Redesigning a helical minibinder against a bacterial acetyltransferase, one mutant at a time

The target is a bacterial acetyltransferase, a member of the enzymes that move an acetyl group from acetyl-CoA onto another molecule. The binder is an 88-residue minibinder built from helices. No experiment stands behind what follows: the structures and the effects on binding are all computed.

Target sequence: MTEREKMIQGLLYDPMDKELIKGRLNARALLRKIEEIPQDKERQRRHLFKELFAETGERFYIENSFKCDYGYNIYWGEDAYANFGCTILDVAPVHIGENVMLAPSVMIMTATHPLEAKARNSGKEYAKPITIGDNVWIGAGAIVNPGVTIGENSVIGSGAVVTKDVVPNVFAAGNPCRVIKSIAN

Starting binder sequence: SDDDEDIRMIFRFFQFALQENELMLEPNPDLLKNNPRLKELLERMQAVAAEMQAELEKNGGKATPRARELARQFQALYQEDFAAFMAS

Here is the predicted structure of the unmutated complex.
């Protein structure tokens, strides 16, 4: 098994593997080029995003300064929107549905470490995949933790820390994030 | 064009941001009463969104220089709004 295969499958893997380092360097290079393209030349920016990501729709809009680990583990649905300064740590797969809106500074983090310090200091890491359902809104500065699924049509309030799955059709907020009310859809 | 579609996606974000504010305020009905700065920010965001609606209707959904300026104004207000919510 390659270290990339271990990483994507959620197994302990070595982040210093040459293929993985090259993947992160490639993502950084593409994101640097995107940052340098004027915002009124969105066709050029979109072309580079399509090269970076595993999958996109035909229409999407991602503001500068987007960051990610690899890019090739991120799957976007149609009509996606991400505002300024969003970060997706795509060590494990991140699936984002149709019509998802990410407000500024949203963090989607698949990477985690063992809680025990000795295991954590081994230099090995693992990750848990994240799924964002169709028509989800994620408010500014929210954090989505490893392994979370956010159900379709739900709204995550600004500043929330999503530590557990969120059912569809709710407004959830806070740290830790909790369901506040149902949303009629 | 691509620019016209992008400006319409940005305007959809305005609508999302205003709806999110309503949801955040519902459990805290006195928040605006006790926070004049937050009330001012929400009123200004609503005004910019209304102006963007009118601009897009007048110009057939096209990315005009005025629409781009309104997008920048809303973005600045939204960043202040988030900070004001987190401080409250």
């Amino acid at each position: 098994m390659t270290e990339r295969e271990k990483m994507i499958q959620g197994l302990l893997y070595d982040p210093m593997d040459k293929e993985l380092i090259k993947g992160r360097l490639n993502a950084r290079a593409l994101l640097r080029k995107i940052e340098e393209i004027p915002q009124d030349k969105e066709r050029q920016r979109r072309h580079l995003f399509k090269e970076l990501f595993a999958e996109t729709g035909e229409r999407f809009y991602i503001e500068n300064s987007f960051k990610c680990d690899y890019g090739y583990n991120i799957y976007w649905g149609e009509d996606a929107y991400a505002n300024f300064g969003c970060t997706i740590l795509d060590v494990a797969p991140v699936h984002i549905g149709e019509n998802v809106m990410l407000a500024p500074s949203v963090m989607i983090m698949t990477a985690t470490h063992p809680l025990e310090a000795k295991a954590r200091n081994s230099g090995k890491e693992y990750a848990k995949p994240i799924t964002i359902g169709d028509n989800v809104w994620i408010g500014a500065g929210a954090i989505v933790n490893p392994g979370v699924t956010i159900g379709e049509n739900s709204v995550i309030g600004s500043g929330a820390v999503v530590t557990k799955d969120v059912v569809p059709n709710v407004f959830a907020a806070g740290n830790p994030c909790r369901v506040i009310k149902s949303i009629a859809n | 064009s691509d620019d016209d579609e992008d400006i319409r996606m940005i305007f959809r974000f305005f609508q999302f941001a205003l709806q999110e504010n309503e949801l955040m305020l519902e459990p805290n009905p006195d928040l605006l009463k006790n926070n004049p700065r937050l009330k001012e920010l929400l009123e200004r965001m609503q005004a910019v969104a209304a102006e963007m609606q009118a601009e897009l209707e007048k110009n057939g959904g096209k990315a005009t220089p005025r629409a781009r300026e309104l997008a920048r104004q809303f973005q600045a207000l939204y960043q202040e709004d988030f900070a004001a919510f987190m401080a409250s």

The starting design lays its first helix along the target, with its fourth helix alongside. At the front of helix 1, binder D2 and D6 form salt bridges with target R46, and M9 packs against a patch including F60, Y61 and Y81. Further along, F13 and F16 reach M101, E20 hydrogen-bonds to S158, L23 and M24 pack on F171, and E26 pairs with K181. Helix 4 adds Q75 near N83 and F84, and Y78 and F82 around A140. This is the first baseline. Each mutant below is compared with the best design so far.

Problem: What happens with D6→V, near the start of helix 1? D6 forms a salt bridge with target R46 and packs on Y61, but its negative charge also sits close to that of E42.

Solution: The mutant is predicted to stabilize the complex strongly, and it becomes the baseline. V6 packs on E42 and Y61, while neighboring D2 now also packs on E42, R43 and R46. A likely reason is that the uncharged side chain removes the repulsion with E42, at the price of one salt bridge.

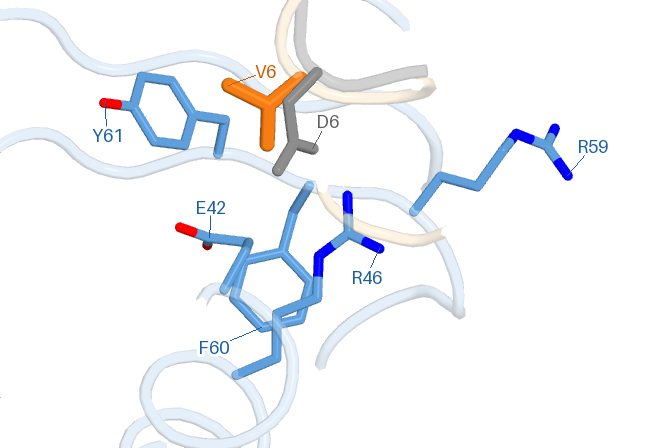
Close-up of D6→V, with the old side chain gray, the new one orange and target residues E42, R46, R59, F60 and Y61 blue. These views use one predicted model apiece and draw its polar contacts as dashes; some don't hold up in repeat predictions, and the text doesn't count them.

Problem: Does K58→A matter? K58 is on helix 3 and has no steady contact with the target.

Solution: The predicted effect is neutral, so the baseline stays. A58 touches nothing on the target either. D2 picks up a hydrogen bond to the backbone of R43, with no visible benefit to the prediction. A position this far from the interface probably has little direct say in binding.

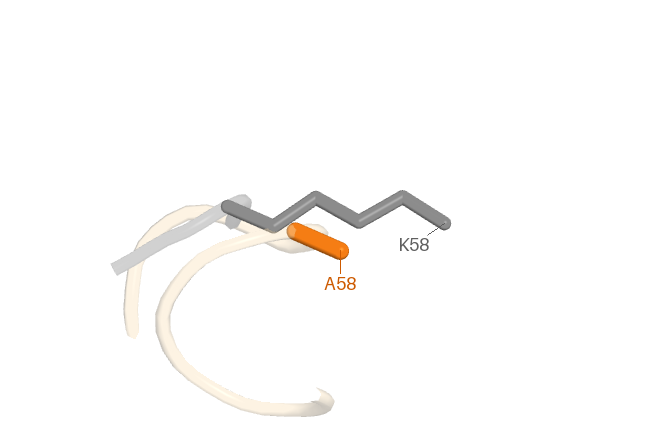
Close-up of K58→A, where no target residue is close enough to be drawn.

Problem: Can F13→L fill the same space? F13, in the middle of helix 1, packs on target Y81, N83, M101, A103, P104 and W137.

Solution: This mutant is predicted to destabilize the complex strongly, and the baseline is kept. The model no longer settles on a trustworthy placement, so there are no new contacts to read. Leucine is greasy too, but smaller and not aromatic, which may leave this broad pocket poorly filled.

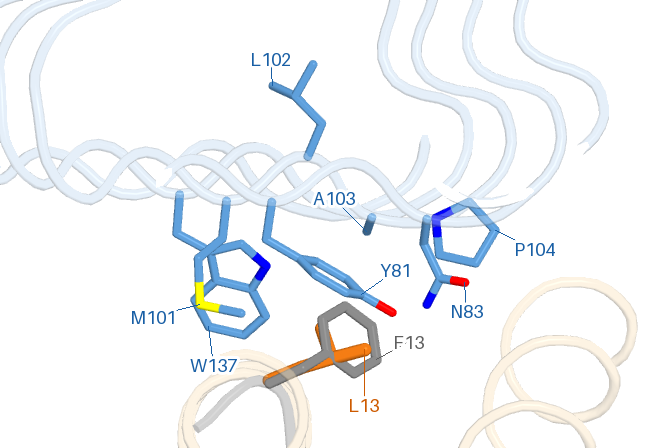
Close-up of F13→L, with target residues Y81, N83, M101, L102, A103, P104 and W137.

Problem: How does F16→M compare? F16 sits one helical turn after F13 and packs on target M101 and W137.

Solution: The complex is predicted to be about as stable as before, and the baseline does not change. M16 packs on the same two residues. Some contacts at the front of the helix disappear, including those of D3 with D40 and the backbone of E42. Methionine is long and nonpolar, so it can plausibly stand in for phenylalanine here.

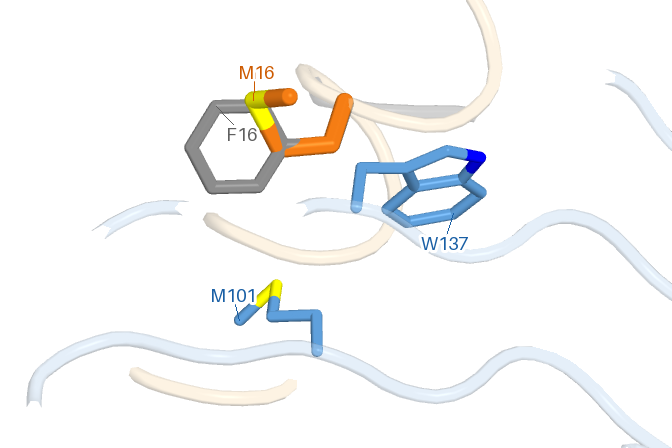
Close-up of F16→M, with target residues M101 and W137.

Problem: What does L23→P do, late in helix 1? L23 packs on target V155 and F171.

Solution: It is predicted to destabilize the complex strongly, so L23 stays in the baseline. No reliable bound arrangement emerges. Proline fits poorly inside a helix, and the likely damage is to the helix itself as well as to the lost leucine contacts.

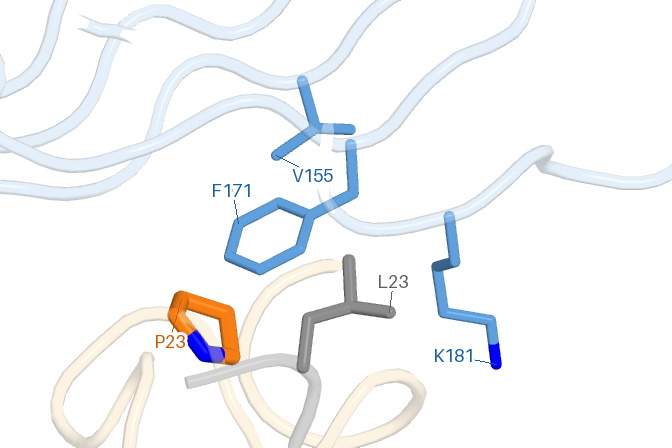
Close-up of L23→P, laid onto the earlier design's pose, with target residues V155, F171 and K181.

Problem: What if four contact residues change together, as D2→E + E20→H + E26→V + Q75→F? D2 forms salt bridges with target R43 and R46. E20 hydrogen-bonds to W137 and S158, E26 pairs with K181, and on helix 4 Q75 hydrogen-bonds to Y81 and N83 while packing on F84.

Solution: The combination is predicted to destabilize the complex strongly, and none of it is carried forward. The model gives no dependable pose. Three of the four swaps remove polar or charged partners that the target was using, which may be the trouble, but this mutant cannot say which mutation matters most.

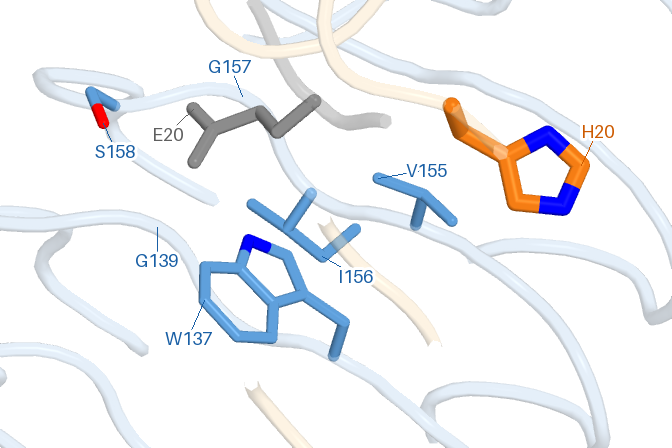
Close-up of E20→H from this mutant, laid onto the earlier design's pose, with target residues W137, G139, V155, I156, G157 and S158.

Problem: Can E5 be shortened, as E5→D? In helix 1, E5 forms a salt bridge with target R46 and packs on R59.

Solution: The predicted change is negligible, and the baseline stands. D5 keeps both contacts. The negative charge appears to count for more here than the extra length of glutamate.

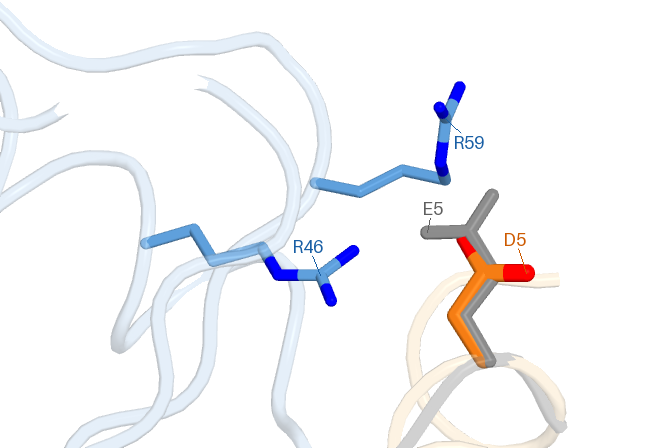
Close-up of E5→D, with target residues R46 and R59.

Problem: And the reverse swap nearby, D2→E? D2 packs on target E42, R43 and R46, with salt bridges to both arginines.

Solution: Predicted stability again barely moves, so D2 remains. E2 keeps the packing and the salt bridge with R43 but loses the one with R46. Retaining the charge is probably enough. On its own, then, this mutation does not account for the failure of the earlier four-part mutant.

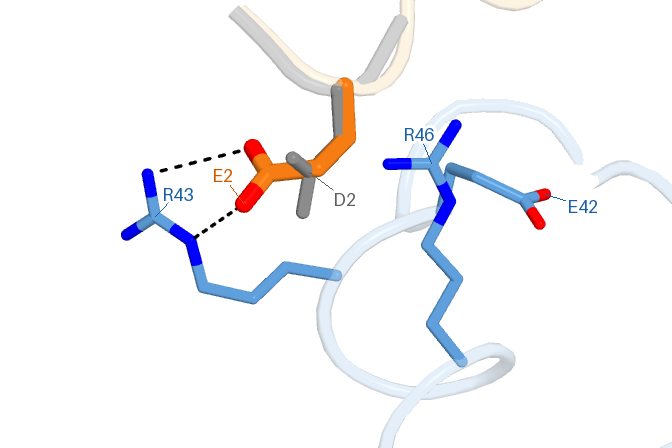
Close-up of D2→E, with target residues E42, R43 and R46.

Problem: Is there room for A17→V? A17, on helix 1, packs on target W137.

Solution: The mutant is predicted to destabilize the complex, and the baseline keeps its alanine. V17 still packs on W137 and M9 gains contact with R59, but Y78 on helix 4 loses A103. The bulkier side chain may crowd a tight spot, though the contacts show this only indirectly.

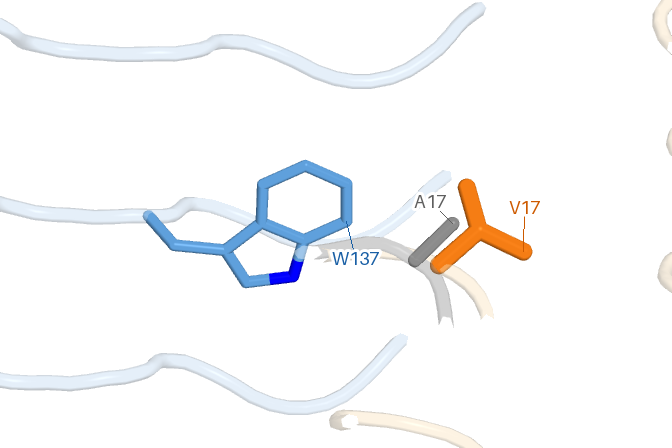
Close-up of A17→V, with target residue W137.

Problem: Would an aromatic help at M24→Y? M24, near the end of helix 1, packs on target G157 and F171.

Solution: The mutant is predicted to destabilize the complex, and M24 is retained. Yet Y24 keeps both contacts, adds packing on A173 and gains a hydrogen bond to the backbone of S158. Only D3's hydrogen bond to the backbone of E42 is lost. The contacts do not explain this result.

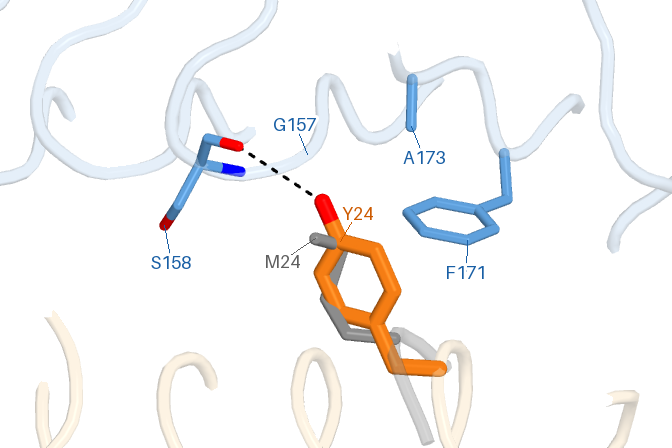
Close-up of M24→Y, with target residues G157, S158, F171 and A173.

Problem: How does helix 4 take a broad rewrite, Q75→L + Y78→R + Q79→L + F85→Y? Q75 hydrogen-bonds to target Y81 and N83 and packs on F84, Y78 packs on A103, P104 and A140, Q79 only grazes F84, and F85 has no steady contact.

Solution: This mutant is predicted to destabilize the complex strongly, and the baseline is untouched. No credible pose remains. Placing a charged arginine where a tyrosine met nonpolar residues is one plausible cause, as is losing the polar end of Q75, but the mutations were not separated.

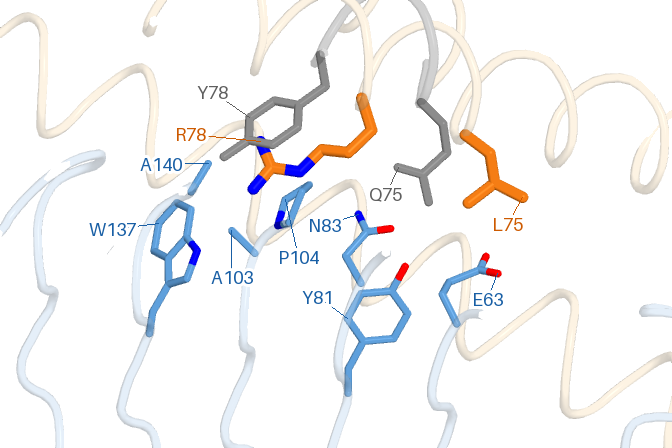
Close-up of Y78→R and Q75→L, with target residues E63, Y81, N83, A103, P104, W137 and A140.

Problem: What comes of I10→K + F16→K + N28→F + F82→I? On helix 1, I10 packs on target Y61 and Y81, and F16 on M101 and W137. N28, in the loop after that helix, has no steady contact. F82 on helix 4 packs on A140, G141 and S158.

Solution: The mutant is predicted to stabilize the complex strongly, and all four mutations enter the baseline. K10 keeps its packing and adds a salt bridge with E63, while K16 holds on to M101 and W137. F28 still finds no steady partner, and I82 packs on P104 and A140. D2 loses its packing on E42, R43 and R46. The new charge pair at K10 is an attractive explanation, but the gain belongs to the set.

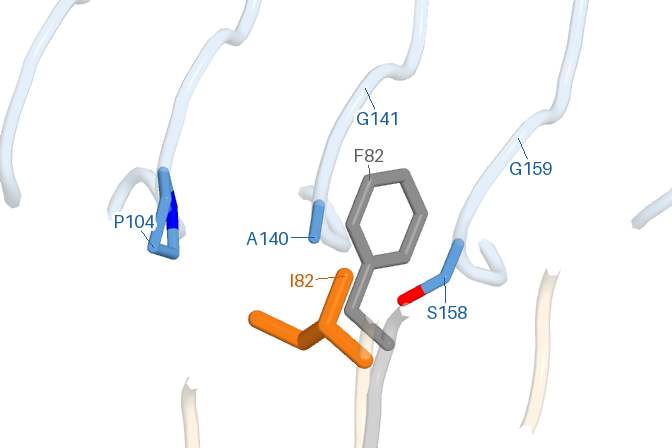
Close-up of F82→I, with target residues P104, A140, G141, S158 and G159.

Problem: Can helix 1 be adjusted further with E5→D + M9→L + K16→R + E20→D? E5 pairs with target R46 and packs on R59, M9 packs on F60, Y61, D79 and Y81, K16 packs on M101 and W137, and E20 hydrogen-bonds to W137, S158 and the backbone of S158.

Solution: The mutant is predicted to destabilize the complex, so the baseline holds. D5 keeps its contacts, but L9 loses Y61 and D20 loses its hydrogen bond to the S158 backbone. R16 gains hydrogen bonds to the backbone of N99, N135 and V136 while giving up M101. The shorter D20 may reach less well, though the blame cannot be divided.

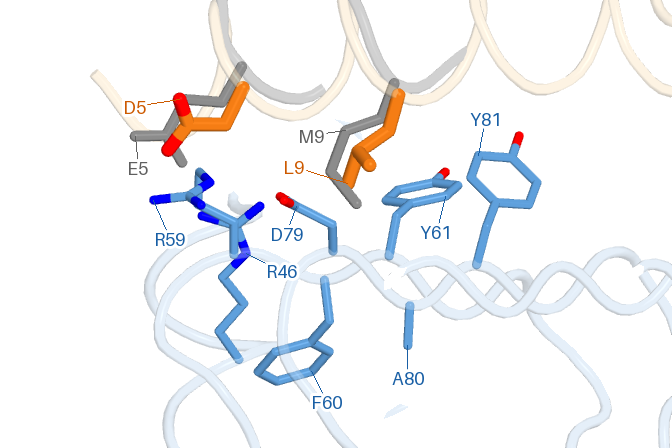
Close-up of M9→L and E5→D, with target residues R46, R59, F60, Y61, D79, A80 and Y81.

Problem: Does E5→D alone behave differently on this newer baseline? E5 still forms a salt bridge with target R46 and packs on R59.

Solution: It is predicted to leave the complex essentially unchanged, as it did before, and E5 stays. D5 preserves both contacts, and D2 regains packing on R43. Charge again seems to be what matters, and this mutation alone is unlikely to explain the previous mutant's loss.

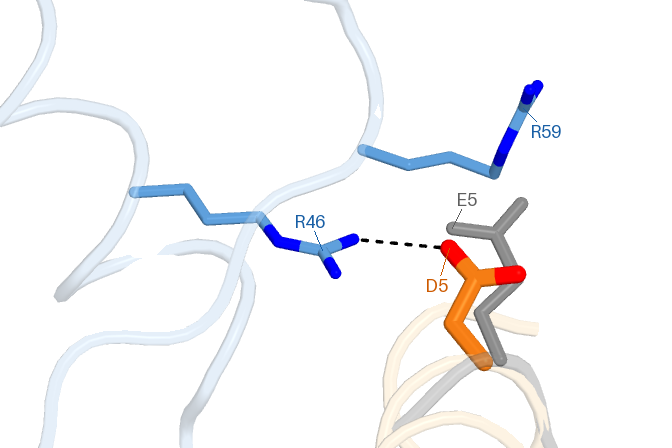
Close-up of E5→D on the newer baseline, with target residues R46 and R59.

Problem: What about D3→E, close to the start of helix 1? D3 has no steady contact with the target in this baseline.

Solution: No meaningful shift in stability is predicted, and D3 is kept. E3 comes near target D40, which is also negative. That is mildly unfavorable on paper, but probably too weak at this edge to register.

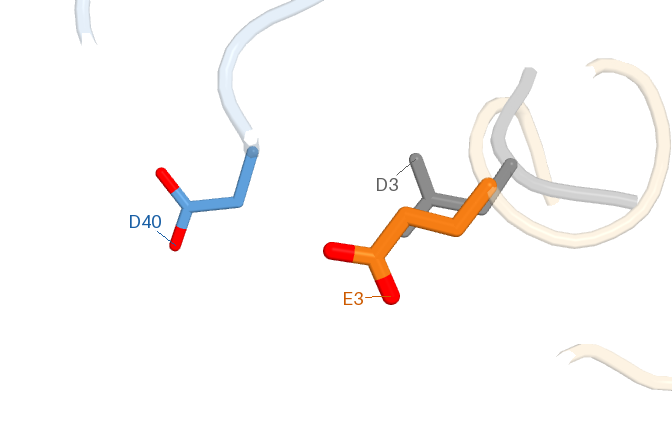
Close-up of D3→E, with target residue D40.

Problem: What does P27→A change at the end of helix 1? P27 makes only marginal contact with target I180.

Solution: The mutant is predicted to stabilize the complex, and it becomes the baseline. A27 packs on I180, F28 now reaches A173 and I180, and E20 adds V155, while M86 loses S158. Alanine suits a helix better than proline, which may let this end settle against the nonpolar surface.

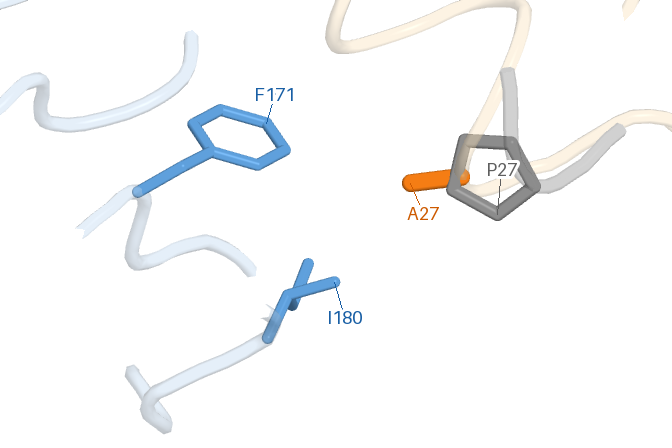
Close-up of P27→A, with target residues F171 and I180.

That last mutant is the best design overall, predicted to bind far better than the start. It carries D6→V, I10→K, F16→K, P27→A, N28→F and F82→I.

Final binder sequence: SDDDEVIRMKFRFFQKALQENELMLEAFPDLLKNNPRLKELLERMQAVAAEMQAELEKNGGKATPRARELARQFQALYQEDIAAFMAS

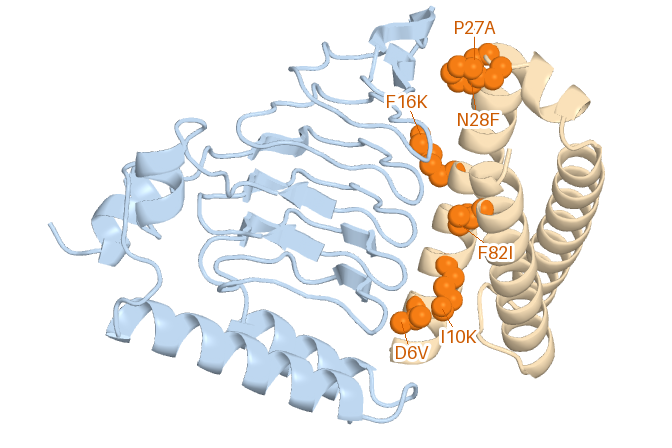
The whole final complex, with the target pale blue, the binder pale orange and the side chains that differ from the start shown as orange spheres.

What does this target want from a binder? The predictions favor a first helix that changes character along its length. At its front, positions 2 and 5 want a negative charge facing target R43 and R46, and aspartate or glutamate serves at either. Position 6 is different: close to E42, a small nonpolar side chain is favored over another acid. Position 10 accepts lysine, which can pair with E63, though its benefit was seen only as part of a set.

In the middle, position 13 wants phenylalanine, and leucine is a poor substitute. Position 16 is more tolerant, since methionine matches phenylalanine and lysine sits in a winning set. Position 17 should stay small, beside W137. Glutamate at 20 and 26 provides polar partners for S158 and K181, but replacements there were tried only in groups.

Toward the end, keep leucine at 23, avoid proline there, and keep methionine at 24, even though the contacts do not say why tyrosine does worse. Alanine at 27 is favored over proline, with F28 then able to meet A173 and I180. On helix 4, the cautious choice is to keep Q75 and Y78, since the mutants that changed them failed as groups, while isoleucine at 82 is acceptable in the company it was tested in.